The surface this binder covered on its target, a bacterial 4'-phosphopantetheinyl transferase domain-containing protein, consisted of an exposed strand edge and a neighbouring patch of helix and loop. The 63-residue minibinder paired a short strand with that edge and laid its first and third helices across the patch.

Target sequence: MHSIGNDIVDLNLAKVESNWQRKGFLEKQFTKTEQEEIHTSEDPFFKVWLFWSMKEAAYKCYTQSVKKRFFAPKQFECSLLSWNQGVVVFKEIKFYTSSSFDVLYLHTIASEAQKEIKLFSSVLATEELNRAVKERLAALTGIAAEEIEKRKTEVGAPLFYHKKKRLTKACSLSHHGIYGAYLFCLQN

Starting binder sequence: MEVEPGSEPNLDEIAAAMRRFAEEFPDSPAARRLLRLLEKPPDSWTPGEPADISRLLQELLDM

Backbone model:
Amino acid sequence: MHSIGNDIVDLNLAKVESNWQRKGFLEKQFTKTEQEEIHTSEDPFFKVWLFWSMKEAAYKCYTQSVKKRFFAPKQFECSLLSWNQGVVVFKEIKFYTSSSFDVLYLHTIASEAQKEIKLFSSVLATEELNRAVKERLAALTGIAAEEIEKRKTEVGAPLFYHKKKRLTKACSLSHHGIYGAYLFCLQN
Amino acid sequence: MEVEPGSEPNLDEIAAAMRRFAEEFPDSPAARRLLRLLEKPPDSWTPGEPADISRLLQELLDM
């Protein structure tokens, strides 16, 4: 198992770029159950983006090993276990999600493993994303950040190396607006 | 899943990072415009400014 994904939402940007209330939008993108939860929420705008970020994180998790790109958000069916934890199901595969947020951003991570995988994450300025991953890896491994290189798997998923040694077992990068986010687990 | 988060950003730190980044492109009209938008504190940005800032930042990232 090496599938992880994440999605970051710049909430101020989402407020000005989204017309989620237009007729037909929710019906095309969300299941009937999800729509009911959105409409009954005390903050429907936030619930829309919470579900959307869950679907996006799960999609990125799924496509870690698949080069094919597609758009099918309704098939990524969300259920909340608590206010910040949930499950997304796609084609009988379960993705477990965890979300962190404040008034400015929403960050959702997804993994096929429910527990026992140590993940490292951060939300930061978009333009600092790759440098920050290298610095975090340097702190964790003792390897100088400037000797760490970003590469991609055969299917295009990001990963980080020192010479011929792979440092990340899996890595997911995301950005929206002024925020970037990373999620990775170490190779052994 | 067990998550170890890094330091949490705040908007002032994000704006400072963007200013430093834009200063790396002194001849860019996009950088000059971004720096002008960042002259005011982030808590005073009007609703349209997040979209403008995001577009200018992306333009610099693509250089």
């Amino acid at each position: 198992m090496h599938s992880i994904g994440n999605d970051i939402v710049d909430l101020n940007l989402a407020k000005v770029e989204s017309n989620w209330q237009r007729k037909g939008f929710l019906e095309k993108q969300f299941t009937k159950t999800e729509q009911e939860e959105i409409h009954t929420s005390e903050d429907p705008f936030f619930k829309v983006w919470l579900f959307w970020s869950m679907k996006e994180a799960a999609y990125k998790c799924y496509t870690q090993s698949v080069k094919k790109r597609f758009f099918a958000p309704k098939q990524f069916e969300c259920s909340l276990l608590s206010w910040n934890q949930g499950v997304v199901v796609f084609k009988e595969i379960k993705f477990y999600t965890s979300s962190s947020f404040d008034v400015l951003y929403l960050h959702t991570i997804a993994s096929e493993a429910q527990k026992e995988i140590k993940l490292f994450s951060s939300v930061l300025a978009t333009e600092e994303l790759n440098r920050a991953v290298k610095e975090r890896l340097a702190a964790l491994t003792g390897i100088a950040a400037e000797e760490i290189e970003k590469r991609k798997t055969e299917v295009g998923a990001p990963l980080f190396y020192h010479k011929k040694k792979r440092l990340t077992k899996a890595c997911s990068l995301s950005h929206h607006g002024i925020y970037g986010a990373y999620l990775f687990c170490l190779q052994n | 899943m067990e998550v170890e988060p890094g330091s949490e950003p705040n908007l002032d730190e994000i704006a400072a990072a963007m200013r430093r980044f834009a200063e790396e492109f002194p001849d860019s009209p996009a950088a000059r415009r971004l720096l002008r938008l960042l002259e005011k504190p982030p808590d005073s940005w009007t609703p349209g400014e997040p979209a403008d800032i995001s577009r200018l930042l992306q333009e610099l990232l693509d250089m």

All structures and binding effects here were computed rather than measured, and may be mistaken. Each replacement was made in the binder and compared with the best design so far.

Trial 1 was Glu2Asp, in the binder's strand. Glu2 made backbone hydrogen bonds with target Ile117 and Leu119 and a salt bridge with Lys118. Bearing this replacement, the binder was predicted to bind far less strongly. It could not be placed reliably, so there were no new contacts to read. Aspartate keeps the charge but is one carbon shorter, which may have left Lys118 out of comfortable reach.

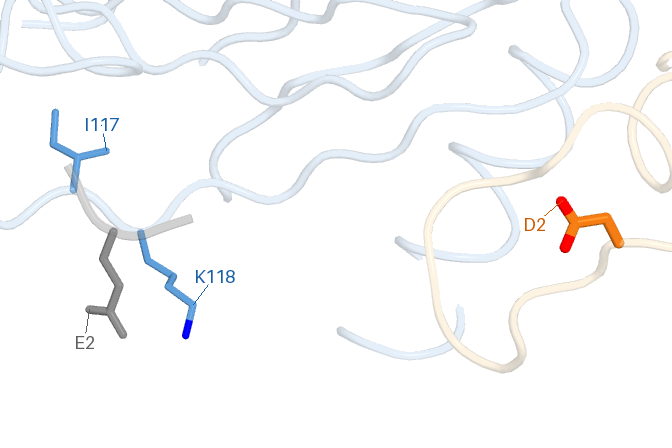
Glu2Asp overlaid on the earlier pose, with the old side chain gray, the new one orange, and target Ile117 and Lys118 blue. Only one of the repeated predictions is pictured each time, with dashes for its possible hydrogen bonds; the description keeps to bonds found in a majority of the models.

Trial 2, Leu57Ala, changed a third-helix residue that rested against target Glu127. Modeling suggested that the binder lost much of its affinity. No dependable binding mode emerged. Alanine was probably too small to cover the hydrocarbon part of that glutamate.

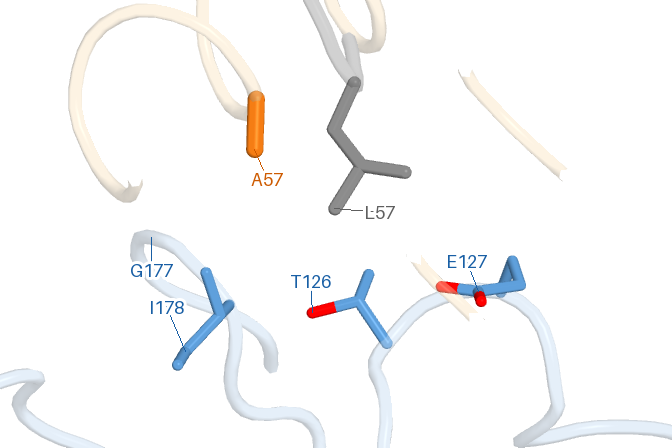
Leu57Ala beside target Thr126, Glu127, Gly177 and Ile178.

Trial 3 was Pro9Val, in the loop between the strand and the first helix, where Pro9 touched target Tyr105 and Val123. Owing to this replacement, the modeled complex weakened sharply. Its arrangement became uncertain. Valine is also nonpolar, so the missing feature may have been proline's restraint on the backbone.

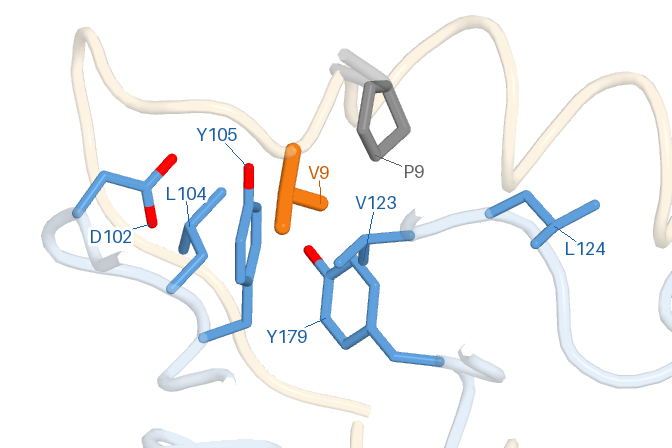
Pro9Val overlaid on the earlier pose, near target Tyr105, Val123 and Leu124.

Trial 4, Ser7Glu, fell in the same loop, where the backbone of Ser7 hydrogen-bonded to target Ser122. What the variant did to predicted binding was reduce it greatly. No trustworthy placement remained. A backbone bond does not require serine, so perhaps the loop could not accommodate a longer, charged side chain.

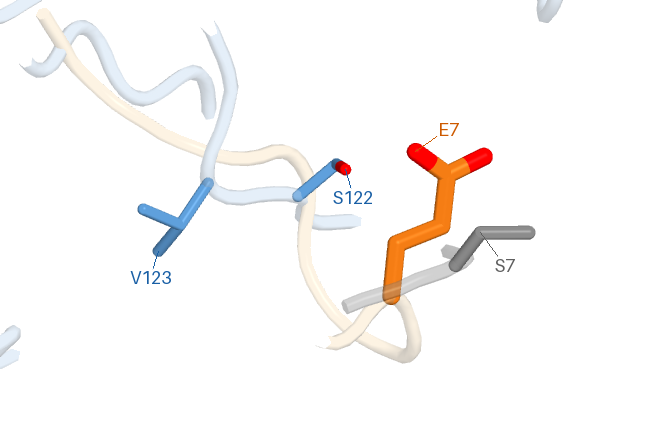
Ser7Glu overlaid on the earlier pose, beside target Ser122 and Val123.

Trial 5 was Leu11Glu, at a first-helix position lying against target Leu104. Under this replacement, the computed affinity moved steeply downward. The binder's position was unresolved, but putting a charge into a leucine-to-leucine contact would plausibly be costly.

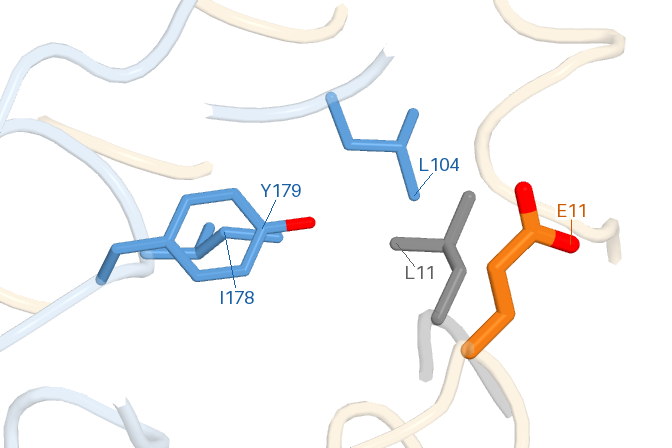
Leu11Glu with target Leu104, Ile178 and Tyr179.

Trial 6, Pro5Gln, changed a strand residue that only grazed target Ser121 and Arg136. The model estimated that it boosted binding over the starting design, and it was carried forward. Gln5 brushed the same residues and Ser100, which hardly explained the gain. Proline fits poorly in most strands, so glutamine may have eased the pairing on either side.

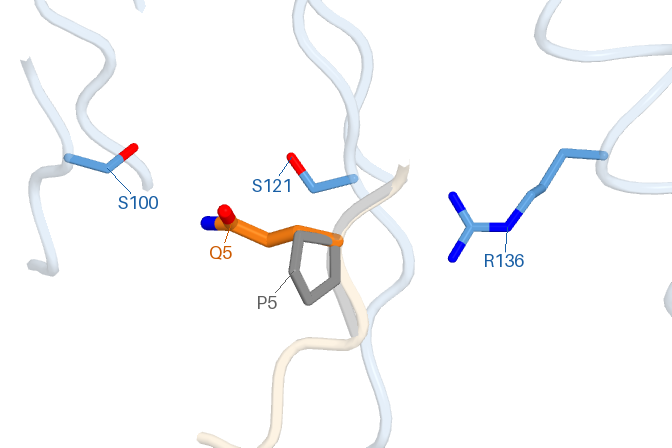
Pro5Gln near target Ser100, Ser121 and Arg136.

Trial 7 added Pro50Tyr to the Pro5Gln design. Pro50, in the third helix, sat against target Asn12. Bearing the tyrosine, the binder was expected to bind much less strongly, and the replacement was dropped. Tyr50 reached target Asp10, Asn12 and Ile178, but binder Glu4 lost its salt bridge to Arg136, and binder Pro9 and Leu61 left Tyr105 and Glu127, respectively. In this background, fitting the large ring apparently disturbed the rest of the interface.

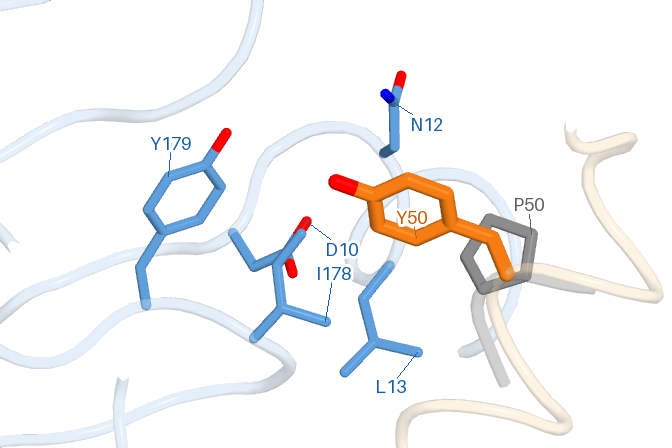
Pro50Tyr among target Asp10, Asn12, Leu13 and Ile178.

Trial 8 was Pro9Leu. In the best design so far, Pro9 contacted target Tyr105, Val123 and Leu124. Modeling suggested a large loss of affinity upon this replacement. As with valine, the complex had no convincing geometry, consistent with a need for proline's ring that extra hydrophobic surface could not meet.

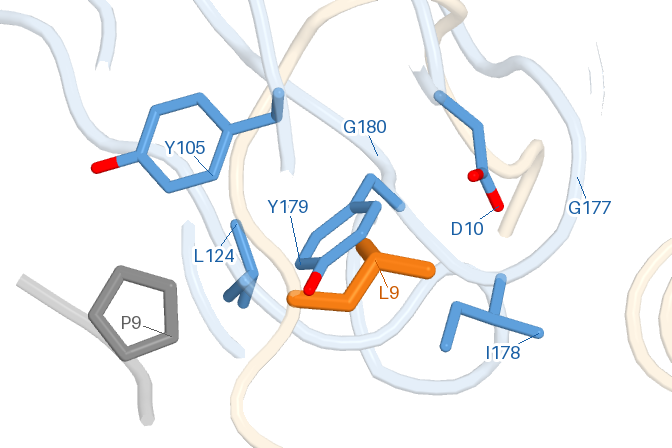
Pro9Leu overlaid on the earlier pose, near target Tyr105, Leu124 and Tyr179.

Trial 9, Phe21Leu, replaced a first-helix ring that leaned on target Glu127. Owing to the change, the complex was predicted to weaken. Leu21 still touched Glu127, and binder Ala17 now did too, so the contacts alone did not account for the loss. The broad aromatic face may simply have covered the glutamate better.

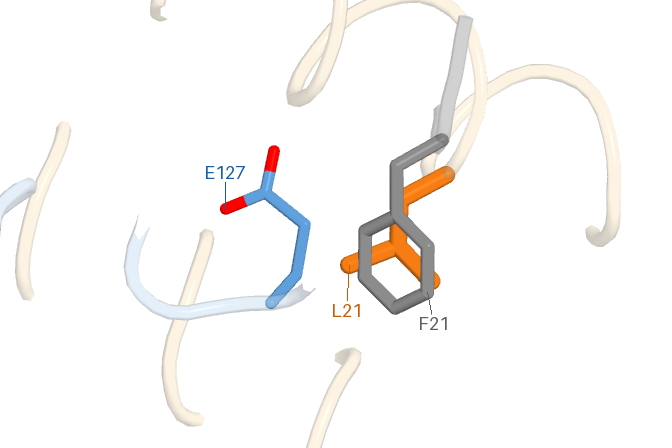
Phe21Leu beside target Glu127.

Trial 10 was Leu57Tyr, again at the third-helix leucine resting on target Glu127. Its computed effect, relative to the best design so far, was to reduce binding severely. Tyr57 met target Thr126 and Ile178 and hydrogen-bonded to the Glu127 backbone, but the binder shifted, and its Met18 and Leu61 lost their holds on Glu127. Together with the alanine result, this suggested a space sized for leucine.

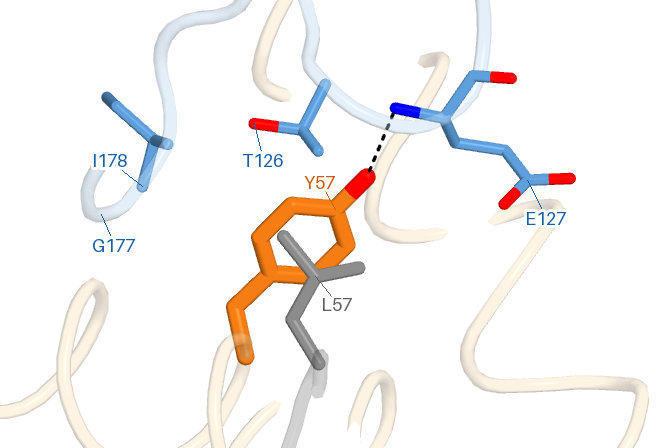
Leu57Tyr with target Thr126, Glu127, Gly177 and Ile178.

Trial 11, Pro9Trp, returned to the loop proline against target Tyr105, Val123 and Leu124. Under this replacement, predicted affinity fell a long way. The binder again lacked a well-defined position. Small, medium and large hydrophobic side chains had fared alike, pointing to loop shape as the likely requirement.

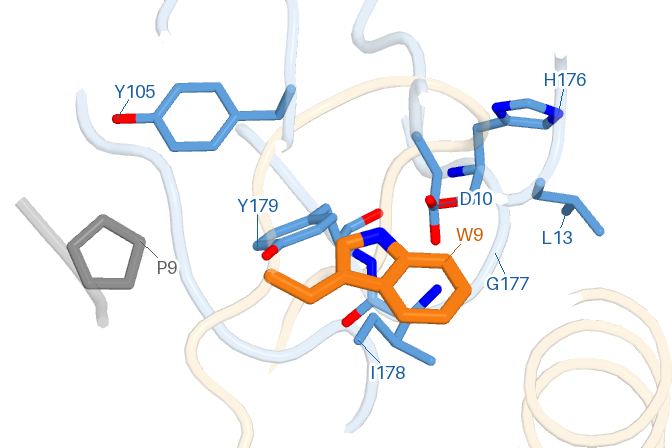
Pro9Trp overlaid on the earlier pose, near target Tyr105, Ile178 and Tyr179.

Trial 12 was Glu8Pro, at a loop residue in only faint contact with target Tyr105. The model estimated that it strengthened binding, making Pro5Gln/Glu8Pro the best design so far. Pro8 also touched Tyr105 lightly, while binder Pro9 lost its contact there, so added packing was an unlikely cause. Consecutive prolines may instead have stiffened the loop in a suitable shape.

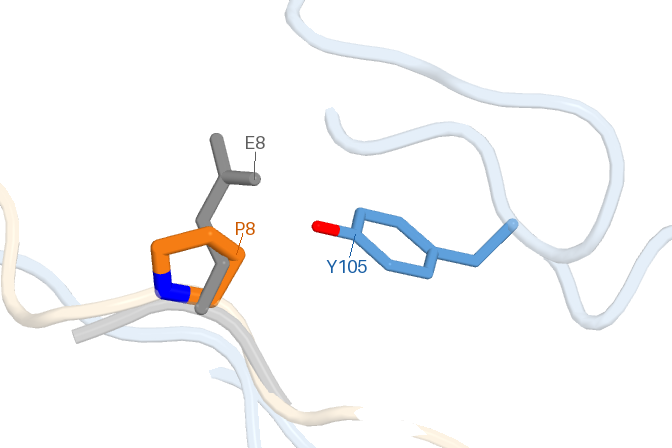
Glu8Pro beside target Tyr105.

Trial 13 applied Pro50Tyr to Pro5Gln/Glu8Pro, in which Pro50 still lay against target Asn12. Bearing this replacement, the binder was predicted to bind more strongly, and it was kept. Tyr50 hydrogen-bonded to target Asp10 and nestled against Asp10, Asn12, Leu13 and Ile178, although binder Ile14 lost touch with target Leu124. Only Glu8Pro distinguished this variant from that of trial 7, so the altered loop may have let the ring settle with less disruption. A replacement's value could evidently depend on a residue far away in sequence.

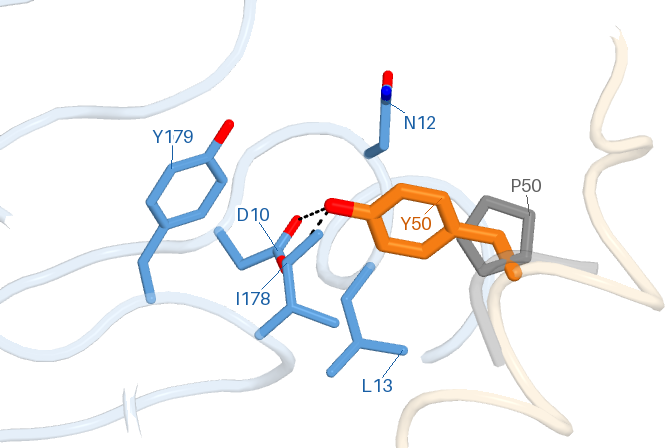
Pro50Tyr with target Asp10, Asn12, Leu13, Ile178 and Tyr179.

Trial 14 was Met1His, at the binder's N-terminus, where methionine contacted target Ile109, Ser111 and Leu119. Modeling suggested that the binder roughly retained its affinity, and Met1 stayed. His1 hydrogen-bonded to target Ser111 and the backbones of Ala113 and Ile117, and kept Leu119 but left Ile109. Such bonds compete with water, and may only have offset the lost hydrophobic contact.

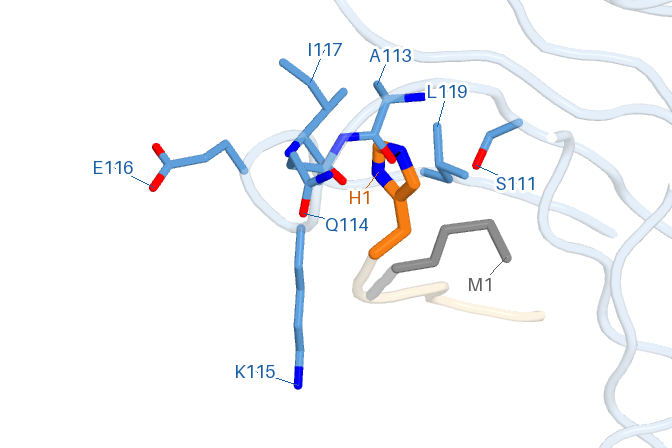
Met1His near target Ser111, Ala113, Ile117 and Leu119.

Trial 15, Val3Leu, enlarged a strand residue lying on target Ile109 and Leu119. With this replacement, the modeled complex stayed about as strong as before, and Val3 was retained. Leu3 touched the same residues, suggesting that either aliphatic side chain sufficed.

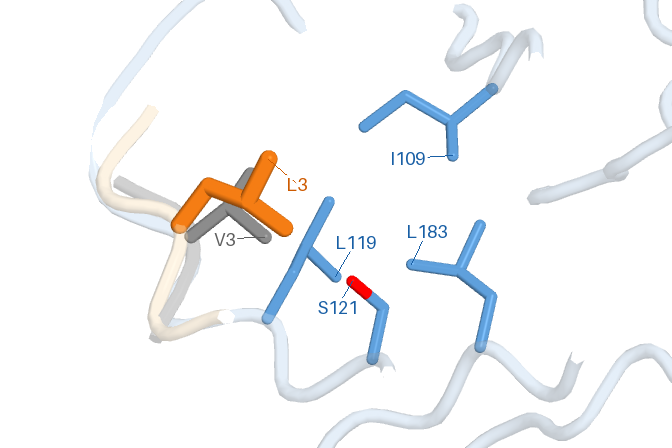
Val3Leu with target Ile109, Leu119, Ser121 and Leu183.

The best design overall was Pro5Gln/Glu8Pro/Pro50Tyr, which had a confidently modeled interface and ranked far above the start in predicted binding.

Final binder sequence: MEVEQGSPPNLDEIAAAMRRFAEEFPDSPAARRLLRLLEKPPDSWTPGEYADISRLLQELLDM

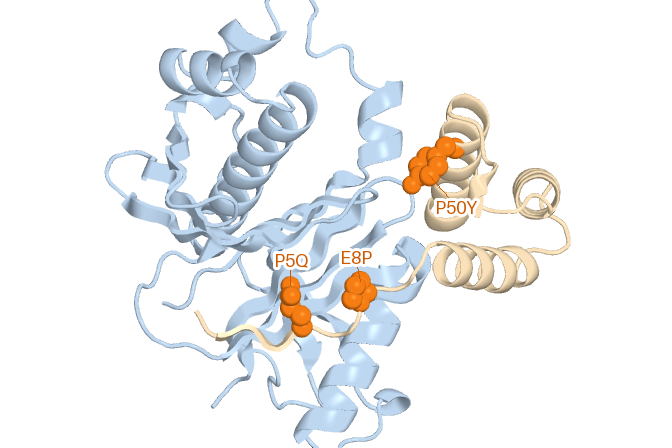
The whole final complex, with the target pale blue, the binder pale orange, and the Pro5Gln/Glu8Pro/Pro50Tyr side chains as orange spheres.

For this target, the predictions favored a binder strand paired with target Leu119 and Ser121, with Glu2 and Glu4 reaching target Lys118 and Glu4 also meeting Arg136. Glutamine was preferred to proline at binder position 5, while position 1 tolerated methionine or histidine and position 3 valine or leucine. The loop did best with Ser7, Pro8 and Pro9. On the binder's helices, the favored arrangement kept Leu11, set nonpolar Ile14 and Met18 against target Ile178, and gathered Phe21, Leu57 and Leu61 around target Glu127. Tyr50 helped by reaching target Asp10, but only with Pro8 present. The predictions argued against shortening Glu2, placing glutamate at 7 or 11, exchanging Pro9 for other hydrophobic residues, trading Phe21 for leucine, and making Leu57 much smaller or larger.